Binder variants against a mycobacterial DUF732 protein

An arginine on one of the target's helices, held by two binder aspartates at once, was the most distinctive residue of the site. The target was a DUF732 domain-containing protein from Mycobacteriaceae. All structures and binding effects described here were predicted by computer, and none was measured in the laboratory.

Target sequence: MTRALVMVFAAGAAAGWMVPPAQADPVTYVNSVNVRGGFNFPSGDAAIAYGRGVCDKIAAGRSYGQIIGDIKVDVTGGDEGQANYLVGQVINELCPELIGPLRSSAGNYRPGAQ

Starting minibinder, 81 residues: SRQEELEELLERISKIDNDDLFYVWLIVVQLNFGGPDLETLRQYLKNVKRWFKRQPKDTPEIQEIFRRTIRILKEEIAEKE

Backbone model:
């Protein structure tokens, strides 16, 4: 009976002093959501799955205000400040390459005006 | 007032095509809702300082927005300490 030893190489070492503008990290995303508190996620995996769904909405061109509305209904119990916090964590830790589309979607968004 | 300062920053940033400033925009939105605790404010300040250091020096509007944001974050931190 031979067991292959699976060697997991953690390629976590940054190879230079060029800090990327955003470095996606789902572990940091989950930790931030948990530390913040007040989100209706049953697990860290559910939080990641939900956040990747937000990435899909950004990529599809859904407006920032509509995305905030979705999050308020789905996971923050109507708390707009919490919804904005989640978008910030999503773009920073899950889909930083979508920062341009997100910025474009935010042009008419006014906090608290909904 | 603080509220007027934050609204002005949101408006000024919205006119500039700069990704680091959009992260600042997200932070200013959080300040608008008055929610961040002391630890979060300290993290925001650390991040904004990091982004400021990489901005071109010959961009006076961007430079001024970063300096104003840093001042506001420091004031918010001092209020909570």
């Amino acid at each position: 009976m031979t067991r292959a030893l699976v060697m997991v190489f953690a390629a976590g070492a940054a190879a230079g002093w060029m800090v990327p503008p955003a470095q996606a990290d789902p572990v940091t995303y989950v930790n931030s959501v948990n530390v913040r508190g007040g989100f209706n996620f049953p697990s860290g995996d559910a939080a990641i799955a939900y956040g990747r769904g937000v990435c899909d909405k950004i990529a599809a061109g859904r407006s920032y205000g509509q995305i905030i509305g979705d999050i308020k209904v789905d996971v923050t119990g109507g708390d707009e400040g919490q919804a904005n916090y989640l978008v910030g964590q999503v773009i920073n830790e899950l889909c930083p390459e979508l920062i341009g589309p997100l910025r474009s979607s935010a042009g008419n968004y006014r906090p608290g005006a909904q | 007032s603080r509220q007027e300062e934050l609204e002005e920053l949101l408006e000024r940033i919205s006119k500039i095509d700069n990704d680091d400033l959009f992260y600042v925009w997200l932070i200013v939105v959080q300040l608008n809702f008055g929610g961040p605790d002391l630890e979060t404010l300290r993290q925001y300040l650390k991040n904004v300082k990091r982004w400021f250091k990489r901005q071109p020096k010959d961009t006076p509007e961007i430079q001024e927005i970063f300096r104003r944001t840093i001042r506001i974050l420091k004031e918010e931190i001092a209020e909570k300490e």

That arginine, target Arg103, formed salt bridges with binder Asp17 and Asp19. Along the binder's second helix, Phe22 lay against target Ile99, Leu102, Arg103 and Ala106, and further contacts ran through to Phe33. Each mutant was made from the incumbent, meaning the best design so far, and compared with it.

1. Ile16Gln/Tyr23Trp/Trp25Asp underperformed badly in silico. In the incumbent, loop residue Ile16 grazed target Arg103, Tyr23 rested on target Ile99, and Trp25 covered target Tyr64, Ala106 and Tyr109. The mutant could not be placed reliably on the target. A charge on that largely nonpolar patch was a plausible cause, although the three swaps were not separated.

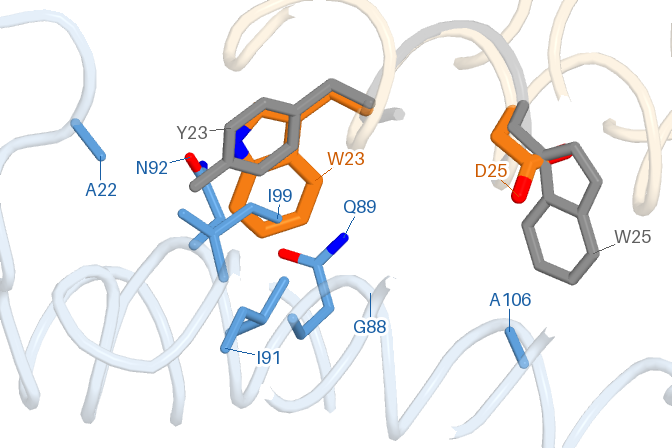
Tyr23Trp and Trp25Asp overlaid on the earlier pose near target Ile99 and Ala106, with old side chains gray, new ones orange and target residues blue. Each close-up shows one of several predicted models, with close polar atoms joined by dashes; only those that persist from model to model count as bonds in the text.

2. Leu26Phe/Tyr44Phe/Arg54Val was a poorer predicted binder. Leu26 had leaned on target Tyr64, whereas Phe26 met target Trp17, Val87, Gly88 and Ile91 in a shifted pose. In the binder's third helix, Phe44 and Trp51 picked up target Met18, and position 54 still made no lasting contact. Binder Gln30 lost target Tyr85. The larger ring at 26 may have displaced the second helix.

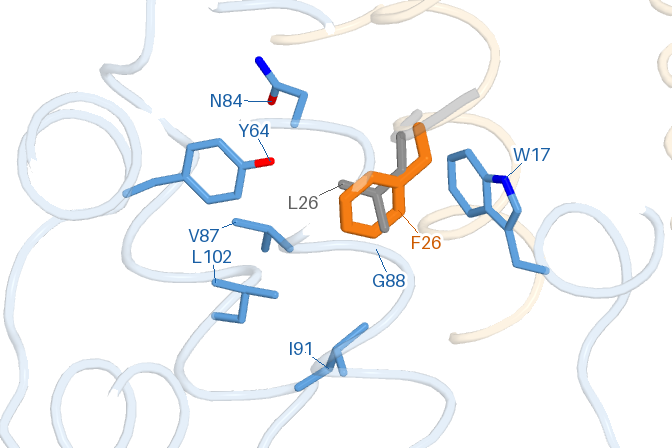
Leu26Phe among target Trp17, Tyr64, Val87, Gly88 and Ile91.

3. With Asp19Tyr/Trp25Leu/Gln30Leu, predicted binding was much weaker. These second-helix swaps removed the charge paired with target Arg103, the ring against target Tyr64 and Tyr109, and the amide hydrogen-bonded to target Arg36. No dependable model of the complex emerged, and any of the three could have contributed.

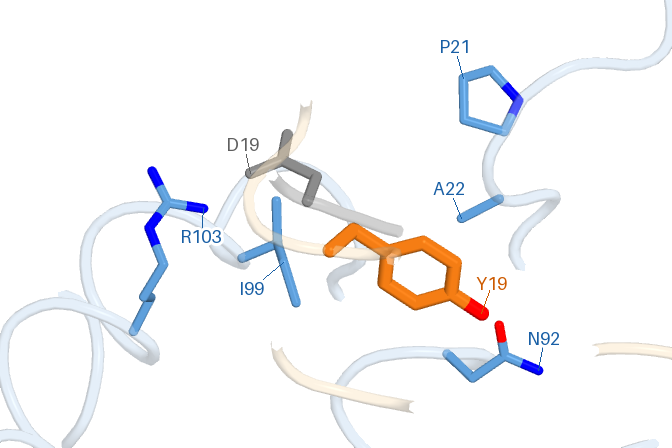
Asp19Tyr superimposed on the earlier pose, beside target Ile99 and Arg103.

4. Arg54Leu left predicted binding about the same. The third-helix arginine had no persistent partner on the target, and the leucine only brushed target Val19 and Pro20, though the binder moved. The position appeared peripheral, and the swap was not kept.

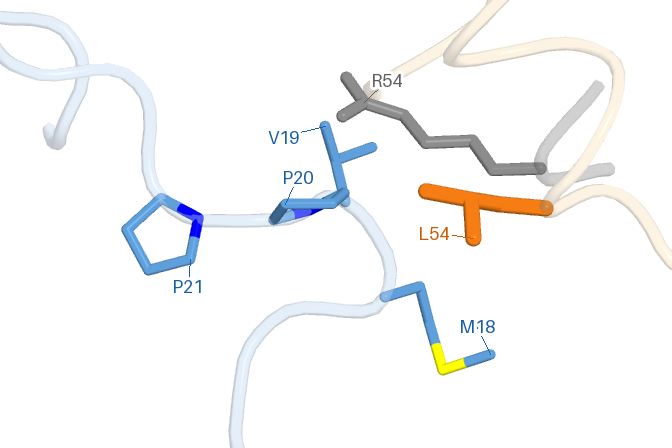
Arg54Leu near target Val19 and Pro20.

5. Gln30Phe was a far poorer predicted binder. The second-helix glutamine had hydrogen-bonded to target Arg36 and lain against target Tyr85. The phenylalanine touched both, plus target Gly81, but could not make that bond. Binder Gly35 and Asp37 gained polar contacts with Arg36 without rescuing the mutant, suggesting that position 30 itself needed a polar group.

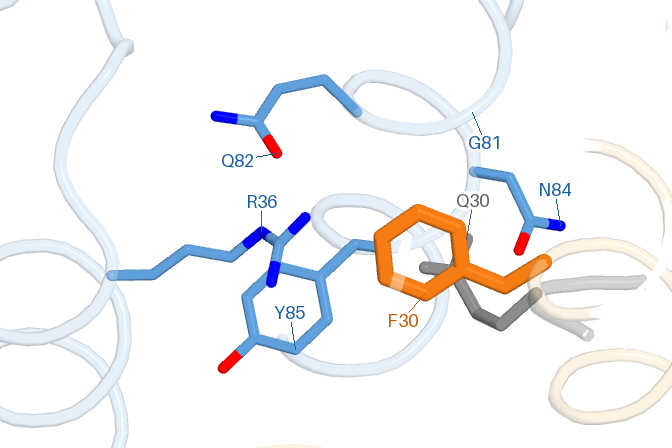
Gln30Phe with target Arg36, Gly81 and Tyr85.

6. Phe22Trp underperformed in silico. The larger ring kept target Ile99 and Leu102, exchanged Arg103 and Ala106 for Tyr64 and Ile91, and hydrogen-bonded to target Asn92. The binder shifted, its Tyr23 leaving target Ile99 and its Gln30 leaving target Tyr85. The indole seemed to fit only at its neighbors' expense.

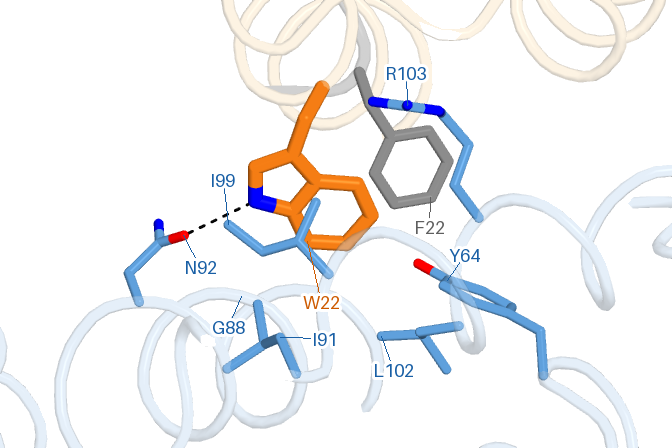
Phe22Trp among target Tyr64, Ile91, Asn92, Ile99 and Leu102.

7. Asp19Trp weakened predicted binding sharply. At the start of the second helix, a salt bridge to target Arg103 gave way to packing against target Ile99, Gly100 and Arg103. Lost charge pairing and added bulk probably both counted against it.

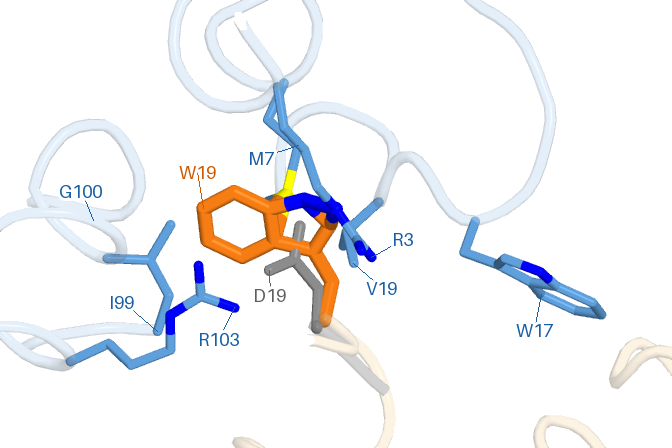
Asp19Trp near target Ile99, Gly100 and Arg103, with the old binder overlaid on the new pose.

8. Leu10Ile/Tyr23Arg/Asn32His outperformed the incumbent in silico, and all three swaps were carried forward. First-helix Ile10 still rested on target Pro111, Arg23 took over the tyrosine's contact with target Ile99, and His32 skimmed Pro111 as the asparagine had. Elsewhere, binder Tyr44 gained a hydrogen bond to target Gln89. These similar contacts did not clearly explain the gain or single out one swap.

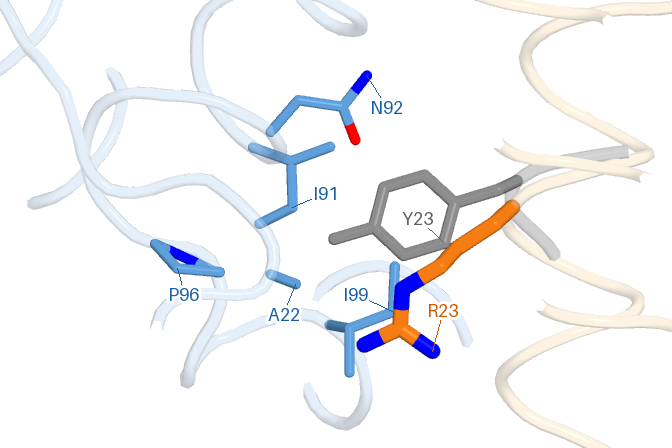
Tyr23Arg beside target Asn92, Pro96 and Ile99.

9. Predicted binding was weaker with Leu26Tyr. Midway along the second helix, the leucine had touched target Tyr64 and Leu102. The tyrosine instead lay on target Gly88 and hydrogen-bonded to the backbone of target Asn84 and Tyr85. As the pose changed, binder Asp19 and Arg23 lost target Ile99, and binder Val29 lost target Pro111. An aromatic ring again looked too large here.

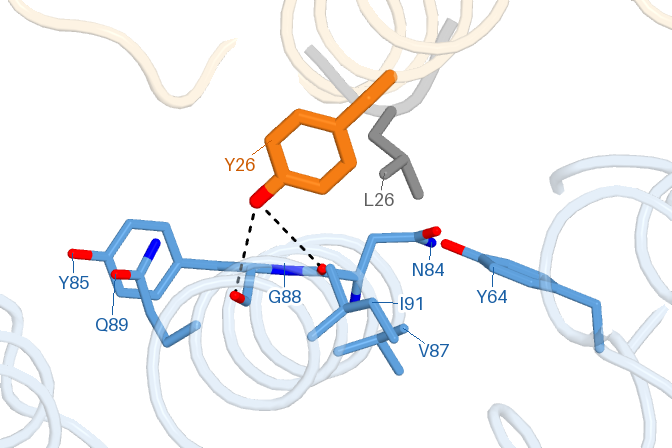
Leu26Tyr with target Tyr64, Asn84, Tyr85 and Gly88.

10. Phe52His performed on a par with the incumbent in silico and was not retained. Neither side chain at this third-helix position engaged the target consistently, which probably explained the tolerance.

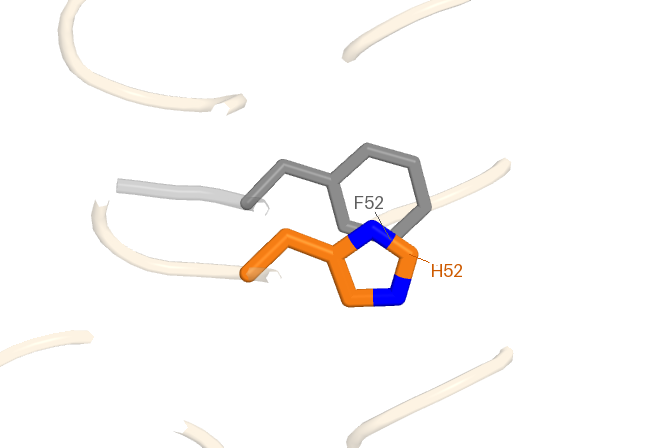
Phe52His, with no target residue near enough to show.

11. Gln43His made no appreciable difference to predicted binding. One polar side chain replaced another in the third helix, neither held a contact with the target, and the glutamine stayed.

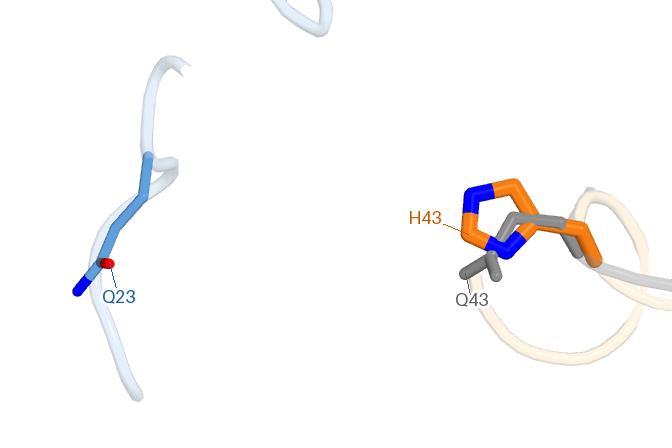
Gln43His near target Gln23.

12. Ile10Ala gave a poorer predicted binder. The isoleucine had reached from the first helix to target Pro111, and a methyl group was apparently too short to keep that nonpolar contact. The hydrogen bond from binder Tyr44 to target Gln89 also disappeared.

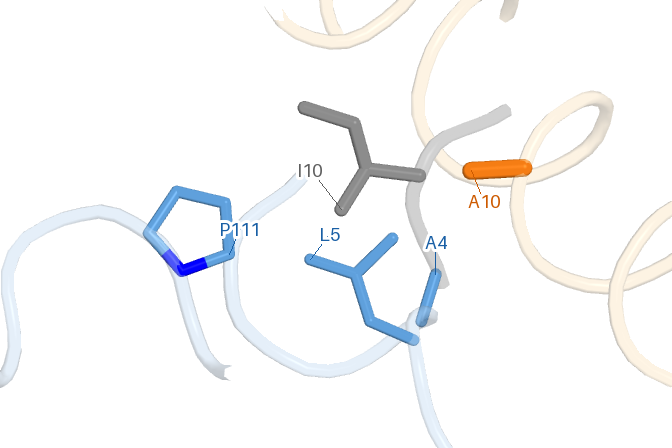
Ile10Ala with target Ala4, Leu5 and Pro111.

13. With Asn18Ile, predicted binding was essentially unchanged. Although this loop residue sat between the binder's two salt-bridging aspartates, it only grazed target Arg103, whether polar or hydrophobic. The incumbent stood.

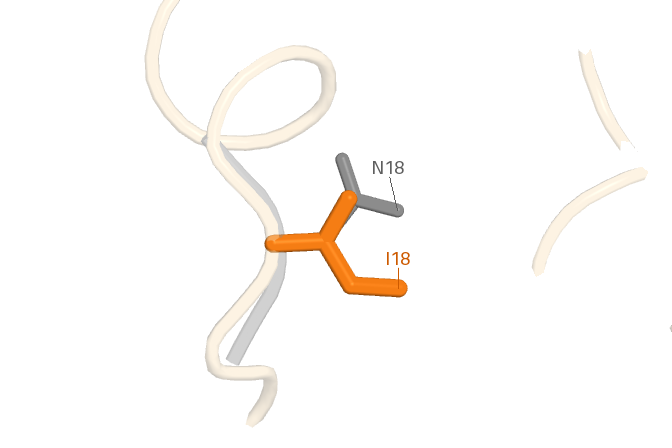
Asn18Ile, with no target residue within drawing range.

14. Phe33Pro underperformed in silico. At the end of the second helix, the phenyl ring had spanned target Glu80, Gly81 and Pro111, and the proline held none of them. Proline might also have disturbed the last helical turn. A new contact between binder Ile10 and target Arg110 did not compensate.

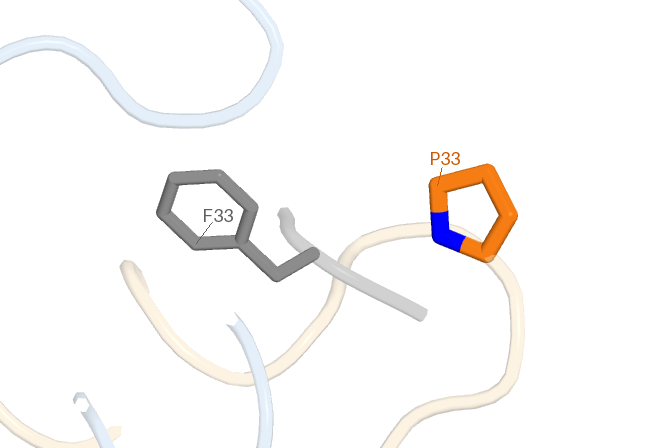
Phe33Pro, with the old binder superimposed on the new pose and no target residue close enough to draw.

15. Val29Tyr/Asp37Asn/Glu39Ala made predicted binding far weaker. Tyr29 kept the valine's contacts with target Asn84 and Pro111 and added hydrogen bonds to target Glu80 and Tyr109. Loop residue Asn37 bonded to the backbone of target Val35, which the aspartate had only brushed, and third-helix Ala39 came lightly against it too. Binder Arg23 gained target Asn92, but Phe33 lost target Glu80 and Tyr44 lost target Gln89. Crowding by the tyrosine was one possible cause, and the removal of two negative charges another.

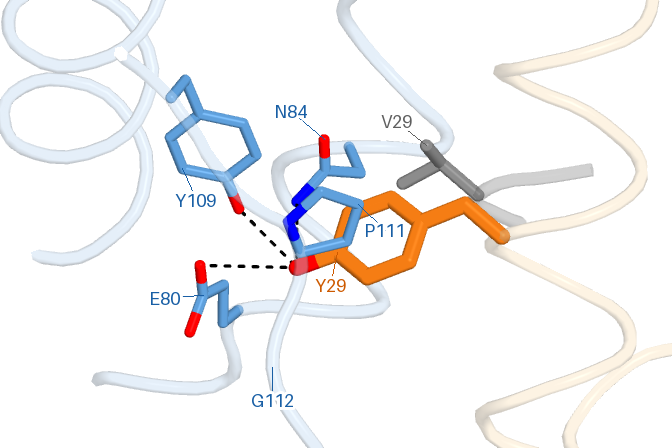
Val29Tyr among target Glu80, Asn84, Tyr109 and Pro111.

16. Ile10Glu/Leu26Ile/Glu39Trp was a poorer predicted binder. Glu10 scarcely reached target Pro111, and Ile26 lay on target Gly88 in place of Tyr64 and Leu102. New contacts, including Trp39 on target Val35, did not make up the difference. Reduced packing on the proline echoed mutant 12, although the branched side chain at 26 could also have contributed.

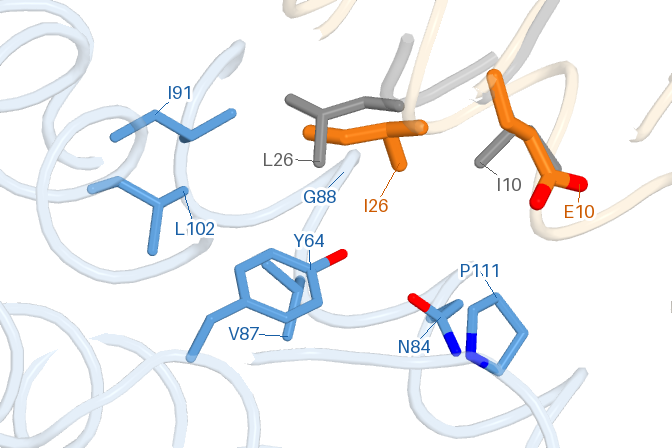
Leu26Ile and Ile10Glu with target Tyr64, Gly88, Leu102 and Pro111.

17. Tyr44Thr roughly matched the incumbent in silico and was not adopted. The shorter third-helix side chain gave up the hydrogen bond to target Gln89 and found no replacement. That bond therefore seemed to matter little, making it an unlikely explanation for mutant 8.

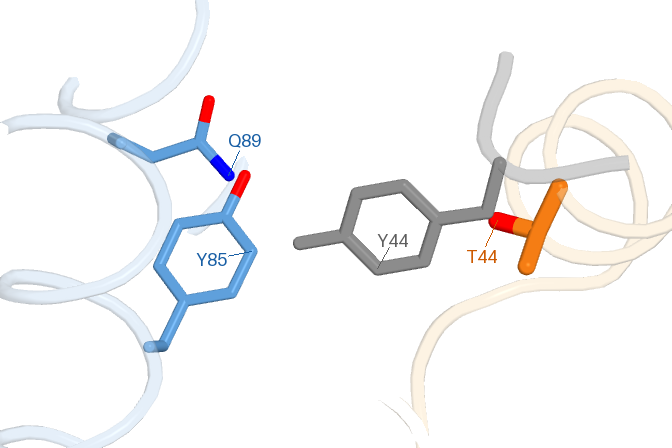
Tyr44Thr beside target Tyr85 and Gln89.

18. Asp17Gln/Asp19Val/Phe33Val weakened predicted binding. Both salt bridges to target Arg103 vanished, although binder Gln17 and the backbone of Ile16 hydrogen-bonded to it. Val19 kept target Ile99, binder Arg23 lost it, and Val33 retained target Glu80 and Pro111 but not Gly81. Neutral partners may have partly satisfied the arginine, since the drop was smaller than with Asp19Trp, but the swaps were not tested separately.

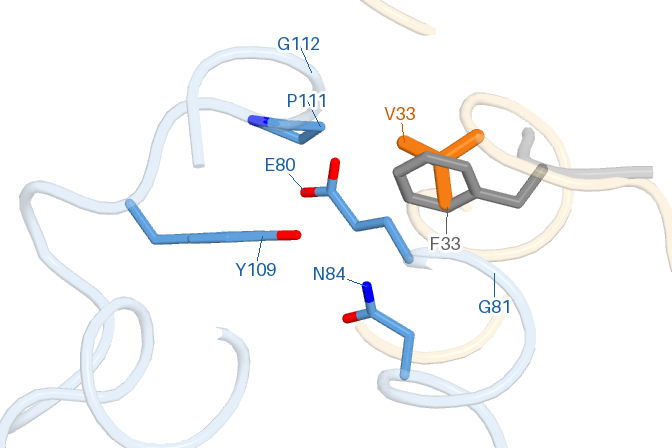
Phe33Val with target Glu80, Gly81 and Pro111.

19. Gln30Asp was a better predicted binder and became the incumbent. The glutamine, which by then only rested on target Tyr85, gave way to a carboxylate that formed a salt bridge with target Arg36. Binder Arg23 gained a hydrogen bond to target Asn92, and the Leu26 backbone gained one to target Asn84. Charge pairing probably drove the improvement, which came despite Leu26 losing target Tyr64 and Tyr44 losing target Gln89.

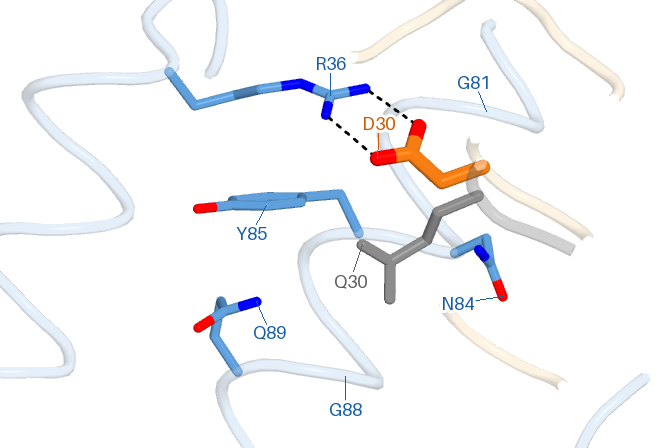
Gln30Asp with target Arg36, Asn84 and Tyr85.

The best design overall was mutant 19, which carried Leu10Ile/Tyr23Arg/Gln30Asp/Asn32His. It far outperformed the starting design in silico, and its interface was modelled with confidence.

Final sequence: SRQEELEELIERISKIDNDDLFRVWLIVVDLHFGGPDLETLRQYLKNVKRWFKRQPKDTPEIQEIFRRTIRILKEEIAEKE

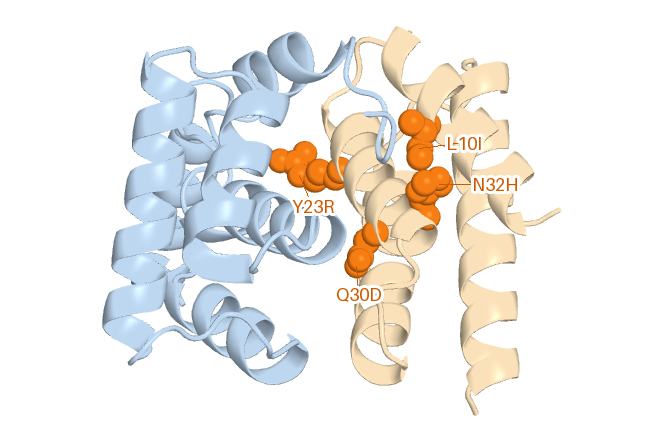
The whole final complex, with the target pale blue, the binder pale orange and side chains that differ from the start as orange spheres.

The predictions favored a binder helix with a largely hydrophobic face and acidic residues opposite two target arginines: Asp17 and Asp19 for target Arg103, and Asp30 for target Arg36. Single swaps supported the aspartates at 19 and 30 most directly. They also favored phenylalanine at 22 against target Ile99 and Leu102, leucine at 26, phenylalanine at 33 across target Glu80, Gly81 and Pro111, and an aliphatic side chain at 10 long enough to reach that proline.

Evidence for binder Trp25 against target Tyr64 and Tyr109, compact Val29 against target Asn84, and Arg23 beside target Asn92 and Ile99 came only from combined swaps. Binder positions 18, 43, 44, 52 and 54 tolerated the single swaps tried. The predictions argued against aromatic rings at 19 and 30, larger side chains at 22, 26 and possibly 29, and smaller ones at 10 and 33. Bulkier residues along the second helix often added contacts while weakening predicted binding, so matching size and charge appeared to matter more than touching more of the target.